A nanobody against the BON domain protein of Anatilimnocola aggregata

The starting design was a 120-residue nanobody that lay against a helix of the Anatilimnocola aggregata BON domain protein and ran its CDR3 loop along a neighboring strand. All structures and binding outcomes described here were computer predictions, not measurements.

Target sequence: MKSSAPMRTMVNEADAELAHQVKRSLNTNRSGFQRIDVQVDAGAVRLTGLVRSYFLRQVAVSITKQVSGVRQVLDELAVDCNEGAHCTH

Starting nanobody: QVKLQQSGGGLVQPGGSLRLSCAASESISGLSYMGWYRQAPGNQRELVATIGSGGGTDYADSVKGRFTISRDNAKNTVYLQMNNLEPGDTAVYYCNLLKITRSVRVDDYWGQGTQVTVSS

Computed backbone of the complex, before any changes:
């Protein structure tokens, strides 16, 4: 039998709702956070992807930490300064 | 890769109504959240409404009682019924789909945007 079984019940619903809330908060605050990828495991939120400055990285992490139910934030964001003058290194 | 095709929108007088539609190119019946955001010139994008695969809804305070979000899983479409429109509702409205993968990663998809203008 192939692996076509539905995934509907295999995902932790609390983690899924947390992922939704985090992504929603990032999408609401700034369009510059659209390149942030969110993954959740047991209340730990992993942020990957790109932001344009170290300040924006700090903002994204802060927004994520404020979402109710976030136990931990794993900040794996990359800073891409090549197109902007916002990096302070 | 999911594509979101928006329709509806346009120019309407204060107090009028519009219905926005957003059709997804793939099934939205799995674990997913759909919603609308809006952005007026010079402003940050703001959440308007969301609806989860279980039917739960959430609305911005500024639109509660006037806007209704709904989804039709058979048509892979989400709707925003906007009543009693005000000039402050003028914005580009964007449809958003968040699909949750087995590893609880968010796959984030956006529609092309639809202008809504409320003006006398």
């Amino acid at each position: 039998m192939k692996s076509s079984a539905p995934m509907r019940t295999m995902v932790n619903e609390a983690d899924a709702e947390l992922a939704h809330q985090v992504k929603r908060s990032l999408n609401t605050n700034r369009s510059g956070f659209q390149r942030i990828d969110v993954q959740v495991d047991a209340g730990a939120v992993r942020l990957t992807g790109l932001v344009r400055s170290y300040f924006l990285r700090q903002v994204a992490v802060s927004i994520t930490k404020q979402v109710s139910g976030v136990r931990q934030v794993l900040d794996e964001l990359a800073v891409d300064c090549n197109e902007g003058a916002h990096c302070t290194h | 890769q999911v594509k979101l095709q928006q329709s509806g929108g346009g120019l309407v007088q204060p107090g009028g109504s519009l219905r926005l539609s957003c059709a997804a190119s793939e099934s939205i019946s799995g674990l997913s959240y759909m919603g609308w955001y809006r952005q007026a010139p010079g402003n940050q994008r703001e959440l308007v409404a969301t609806i989860g695969s279980g039917g739960g809804t959430d609305y911005a305070d500024s639109v509660k009682g006037r806007f209704t979000i709904s989804r039709d899983n058979a048509k892979n479409t989400v709707y925003l019924q906007m009543n009693n429109l005000e000039p402050g509702d003028t914005a580009v409205y964007y449809c958003n789909l968040l699909k949750i993968t087995r590893s609880v990663r968010v796959d984030d998809y956006w529609g092309q945007g639809t202008q809504v203008t409320v003006s006398s």

Residues were numbered sequentially along each chain, without an antibody numbering scheme. In CDR3, binder V104 and V106 formed backbone hydrogen bonds with V40 and V38 of the target strand. Along the helix, binder Y33 in CDR1 met target E17 and H20, while binder D58 and D108 formed salt bridges with target R24 and K23, respectively. Framework residues Y37 and W110 rested against target N27. Each mutant of the nanobody was compared with the parent sequence, the best design up to that point.

The first mutant was Y33R+L98S+S103R. Y33 had hydrogen-bonded to target E17 and touched H20, L98 had lain against target H20 and K23, and the S103 backbone had bonded to target Q39. The mutant was predicted to bind far more weakly, and no reliable pose emerged. Losing both a ring and a leucine probably left H20 poorly covered.

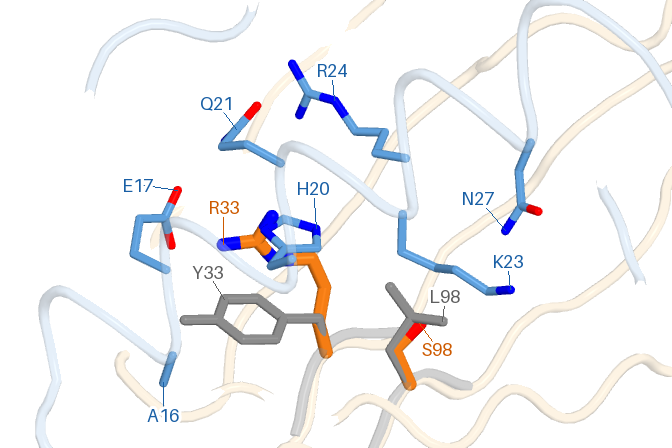
Y33R and L98S overlaid on the parent pose near target E17, H20 and K23, with old side chains gray, new ones orange and target residues blue. Here and below, any dashes link polar atoms that lie close in one sampled model; only those that persist from model to model count as bonds in the text.

Y33K+I100K+R102S replaced the same tyrosine, an isoleucine touching target A16 and an arginine grazing target V11. It was expected to be a much weaker binder and could not be placed with confidence. Two charged lysines may have suited this partly nonpolar surface badly.

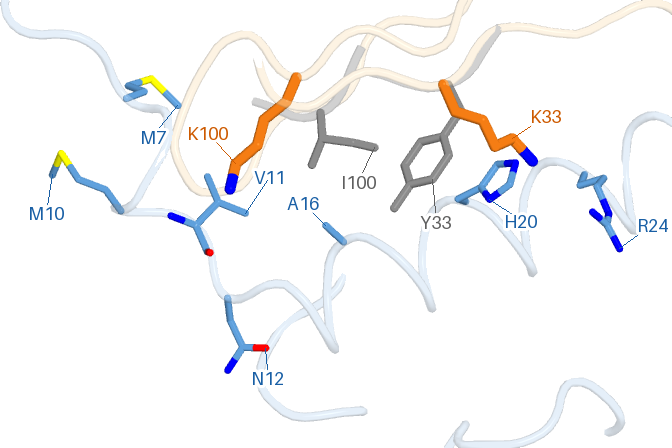
Y33K and I100K overlaid on the parent pose near target V11, A16 and H20.

D58Q+L98P+D108R changed both salt-bridging aspartates and the leucine against target H20 and K23. These mutations were predicted to impair binding severely, leaving no dependable pose. Arginine would face the like charge of target K23, and proline could distort the base of CDR3.

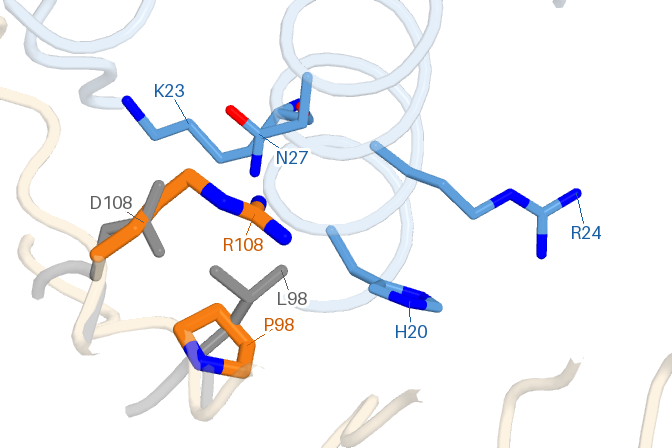
D108R and L98P overlaid on the parent pose near target H20, K23 and N27.

Y33F+V104P+R105L removed the hydroxyl that bonded to target E17, the valine against target D15 and V40, and the arginine alongside target Q39. The combination was computed to be highly unfavorable, with no convincing complex. Proline lacks a backbone amide hydrogen, so it may have disrupted the pairing with V40.

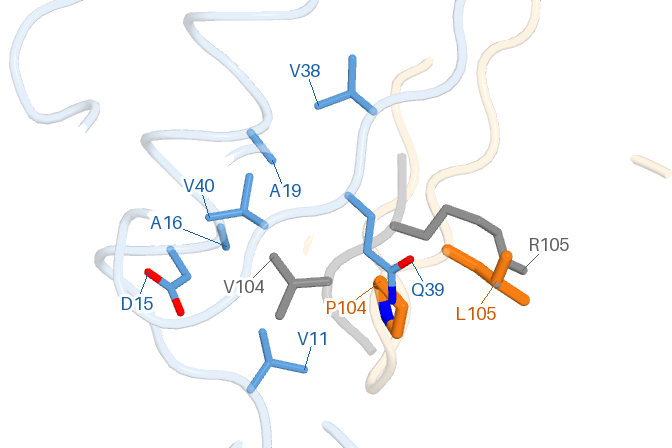
V104P and R105L overlaid on the parent pose near target D15, Q39 and V40.

Y33F+S103R+D108Q altered the tyrosine at target E17, the serine at target Q39 and the aspartate that engaged target K23 and N27. It was predicted to strengthen binding and became the parent sequence. F33 lost E17 but kept H20, and R103 preserved the backbone bond to Q39. Q108 gave up the salt bridge, still touched K23, bonded to N27 and newly reached the backbone of target Q34. Binder Y37 also gained a hydrogen bond to N27. This wider polar network may have outweighed the losses, although no single mutation could be credited.

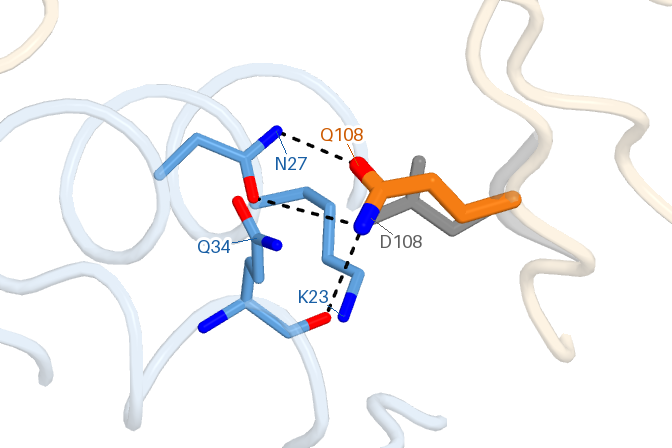
D108Q beside target K23, N27 and Q34.

In F33V+N96R+V104I, the residues replaced had touched target H20, brushed N27 and paired with V40, respectively. Binding was predicted to weaken sharply, and the pose was unresolved. Valine may have been too short to cover H20, or the two larger side chains may have crowded the interface.

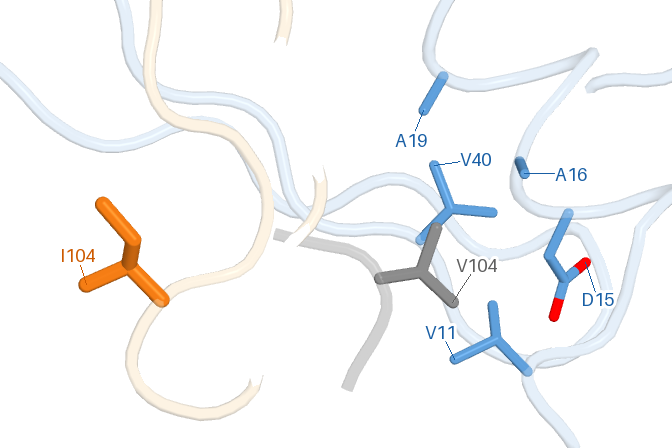
V104I overlaid on the parent pose near target D15, A19 and V40.

D58I+R103G+V104I combined the same valine mutation with changes to the partners of target R24 and Q39. This mutant was expected to be a far weaker binder and also lacked a trustworthy pose. Isoleucine could not form the R24 salt bridge, and glycine may have loosened the loop.

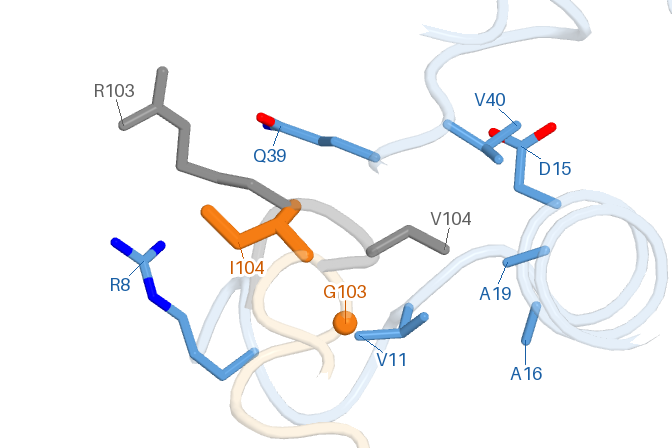
V104I and R103G overlaid on the parent pose near target D15, Q39 and V40.

R102Y+R103Q exchanged two CDR3 arginines, the first without a steady target contact and the second bonded through its backbone to target Q39. The pair was predicted to weaken binding. Y102 grazed target V11 and Q103 kept the Q39 bond, but binder L98 lost target H20 and binder Q108 lost target Q34. The local contacts did not explain these distant losses.

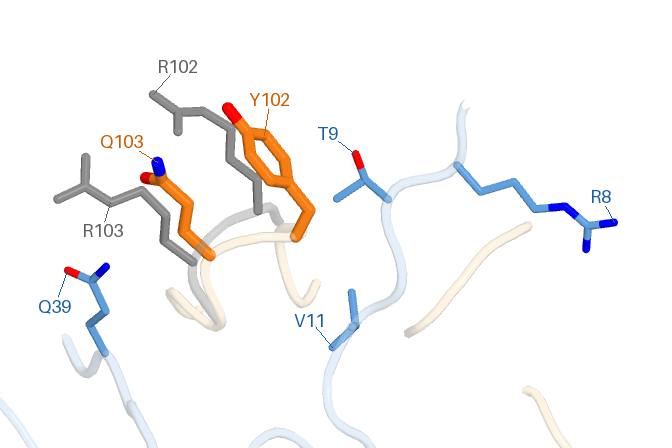
R103Q and R102Y near target R8, V11 and Q39.

F33N+R103F replaced the ring against target H20 and the arginine at target Q39. The change was computed to be very unfavorable, and no firm pose was found. A small polar asparagine was probably a poor substitute for an aromatic face, though F103 may have contributed.

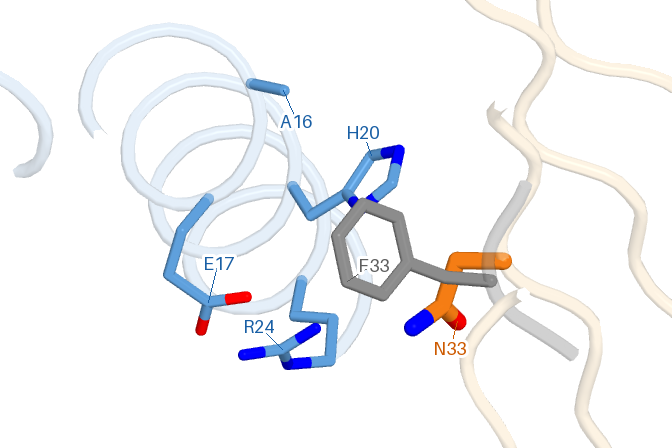
F33N near target A16, E17, H20 and R24.

V104G+V106I+Q108S altered both valines paired with the target strand and the glutamine spanning target K23, N27 and Q34. It was predicted to bind much more weakly, with no credible placement. Glycine removed side-chain packing, and serine was probably too short to replace glutamine's bonds.

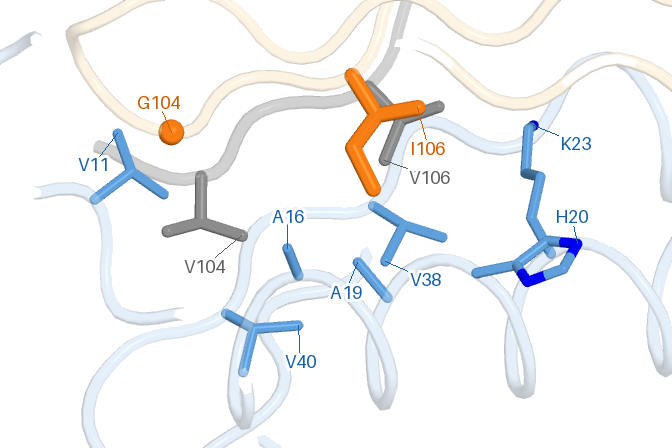
V104G and V106I overlaid on the parent pose near target A19, V38 and V40.

L31F+R102W put aromatic rings in place of a CDR1 leucine touching target V11 and the loosely engaged arginine. A large impairment of binding was predicted, and the pose was uncertain. One or both rings may have been too bulky for this end of the site.

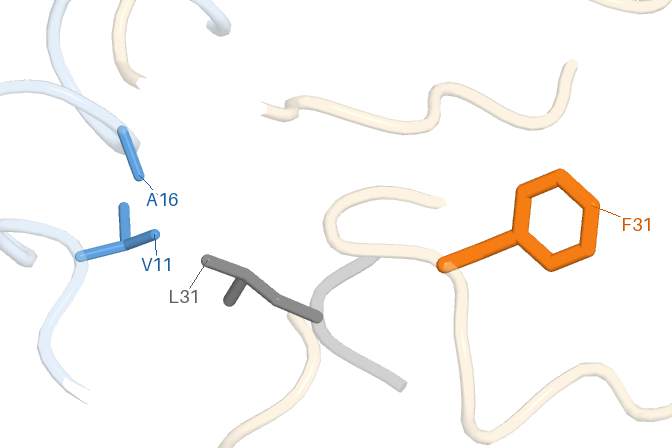
L31F overlaid on the parent pose near target V11 and A16.

R102A+Q108G trimmed that arginine and the glutamine bonded to target N27 and Q34. The result was expected to be a much weaker binder, without a reliable pose. Loss of the glutamine's contacts was the simplest explanation, but R102A was not tested alone.

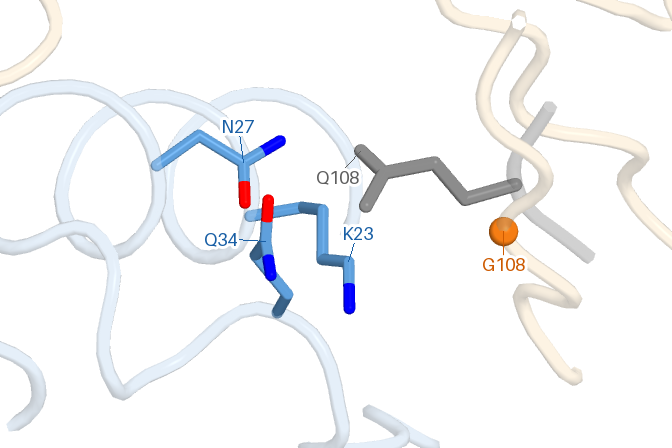
Q108G near target K23, N27 and Q34.

N96S+T101S shortened two CDR3 residues that only skimmed target N27 and V11. The mutant was predicted to bind far more weakly and had no settled pose. Such slight contacts did not explain the result; these residues may instead have supported the loop's shape.

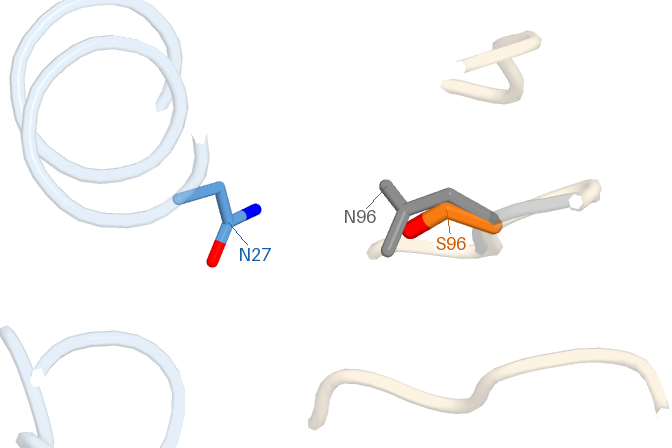
N96S overlaid on the parent pose beside target N27.

L31V+F33Y shortened the leucine on target V11 and returned a hydroxyl to the ring on target H20. It was predicted to bind more tightly and became the new parent sequence. V31 still touched V11, while Y33 covered target A16 and H20 and regained the hydrogen bond to E17. That bond plausibly helped, although the two mutations were not separated.

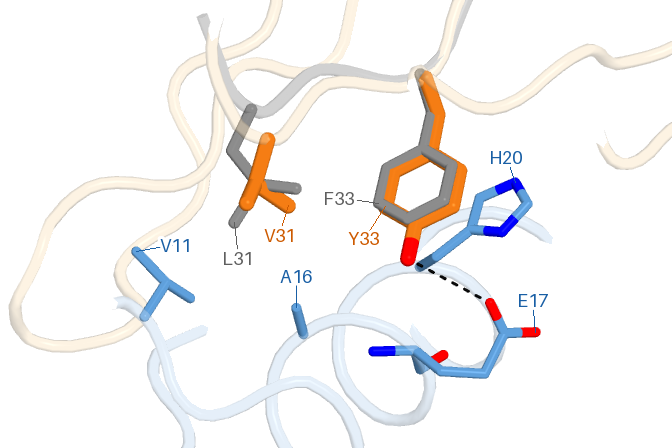
F33Y and L31V beside target V11, A16, E17 and H20.

N96T+T101V+R103F changed the two light contacts with target N27 and V11, along with the residue bonded to target Q39. It was computed to be strongly unfavorable and gave no dependable pose. Every mutant changing N96 or carrying F103 had fared poorly, so either could have been responsible.

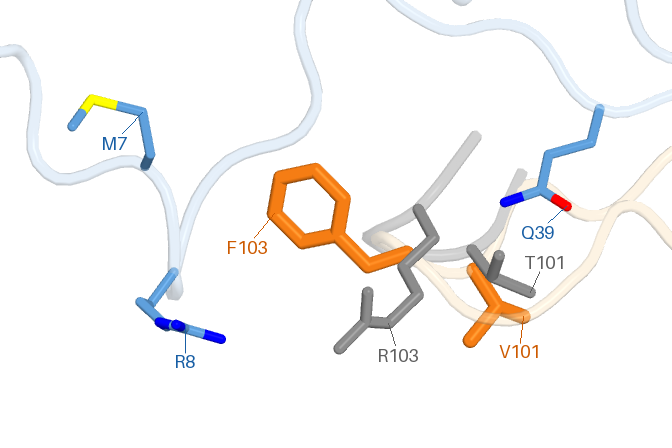
R103F and T101V overlaid on the parent pose near target M7, R8 and Q39.

Y33F+R103S+V104G removed the hydroxyl at target E17, restored serine at target Q39 and deleted the side chain against target D15 and V40. These mutations were predicted to weaken binding greatly. The pose shifted, and although the backbone bonds to Q39 and V40 survived, the E17 bond and the valine's packing disappeared. Binder V31, I100 and R105 also lost target V11, A16 and Q39, respectively. Since F33 and S103 had each been tolerated earlier, V104G was the likeliest cause.

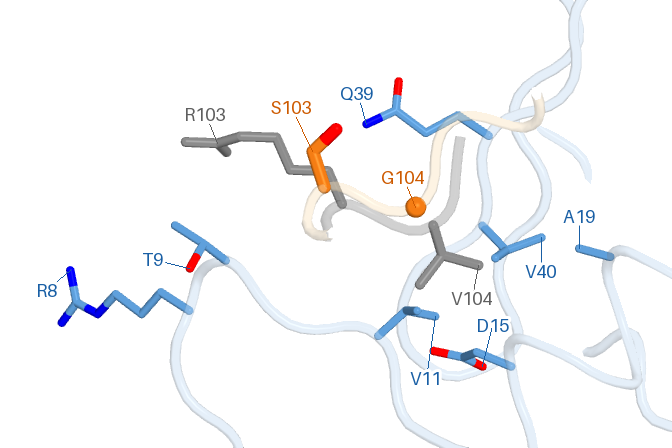
V104G and R103S near target D15, A19, Q39 and V40.

The best design overall was therefore the parent sequence carrying L31V+S103R+D108Q relative to the start. It was expected to be a far stronger binder than the starting nanobody, and its interface was modelled with confidence.

Final nanobody: QVKLQQSGGGLVQPGGSLRLSCAASESISGVSYMGWYRQAPGNQRELVATIGSGGGTDYADSVKGRFTISRDNAKNTVYLQMNNLEPGDTAVYYCNLLKITRRVRVDQYWGQGTQVTVSS

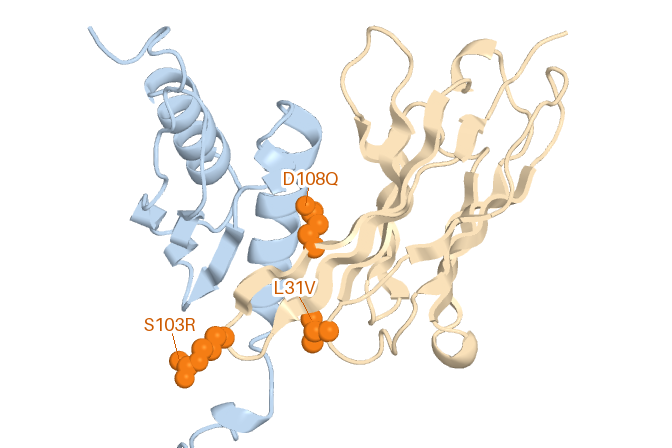
The final complex, with the target pale blue, the binder pale orange and side chains differing from the start as orange spheres.

The predictions favored a binder that paired with the target strand while covering the adjacent helix. Valines at binder positions 104 and 106 supplied backbone bonds and compact packing at target V40 and V38. Position 33 favored an aromatic ring against target H20, with tyrosine also reaching E17. Aliphatic binder residues V31, I100 and L98 covered target V11, A16 and H20, while binder D58 paired with target R24. A neutral glutamine at 108 linked target K23, N27 and Q34, and the best design kept arginines at 102 and 103, near target R8 and Q39.

The predictions disfavored mutants with nonaromatic residues at 33, serine or proline at 98, any tested replacement of V104, or arginine, serine or glycine at 108. Mutants that changed D58, N96 or T101, or added rings at 31, 102 or 103, also fared poorly. Because every mutant combined several mutations, these preferences remained inferences about individual positions.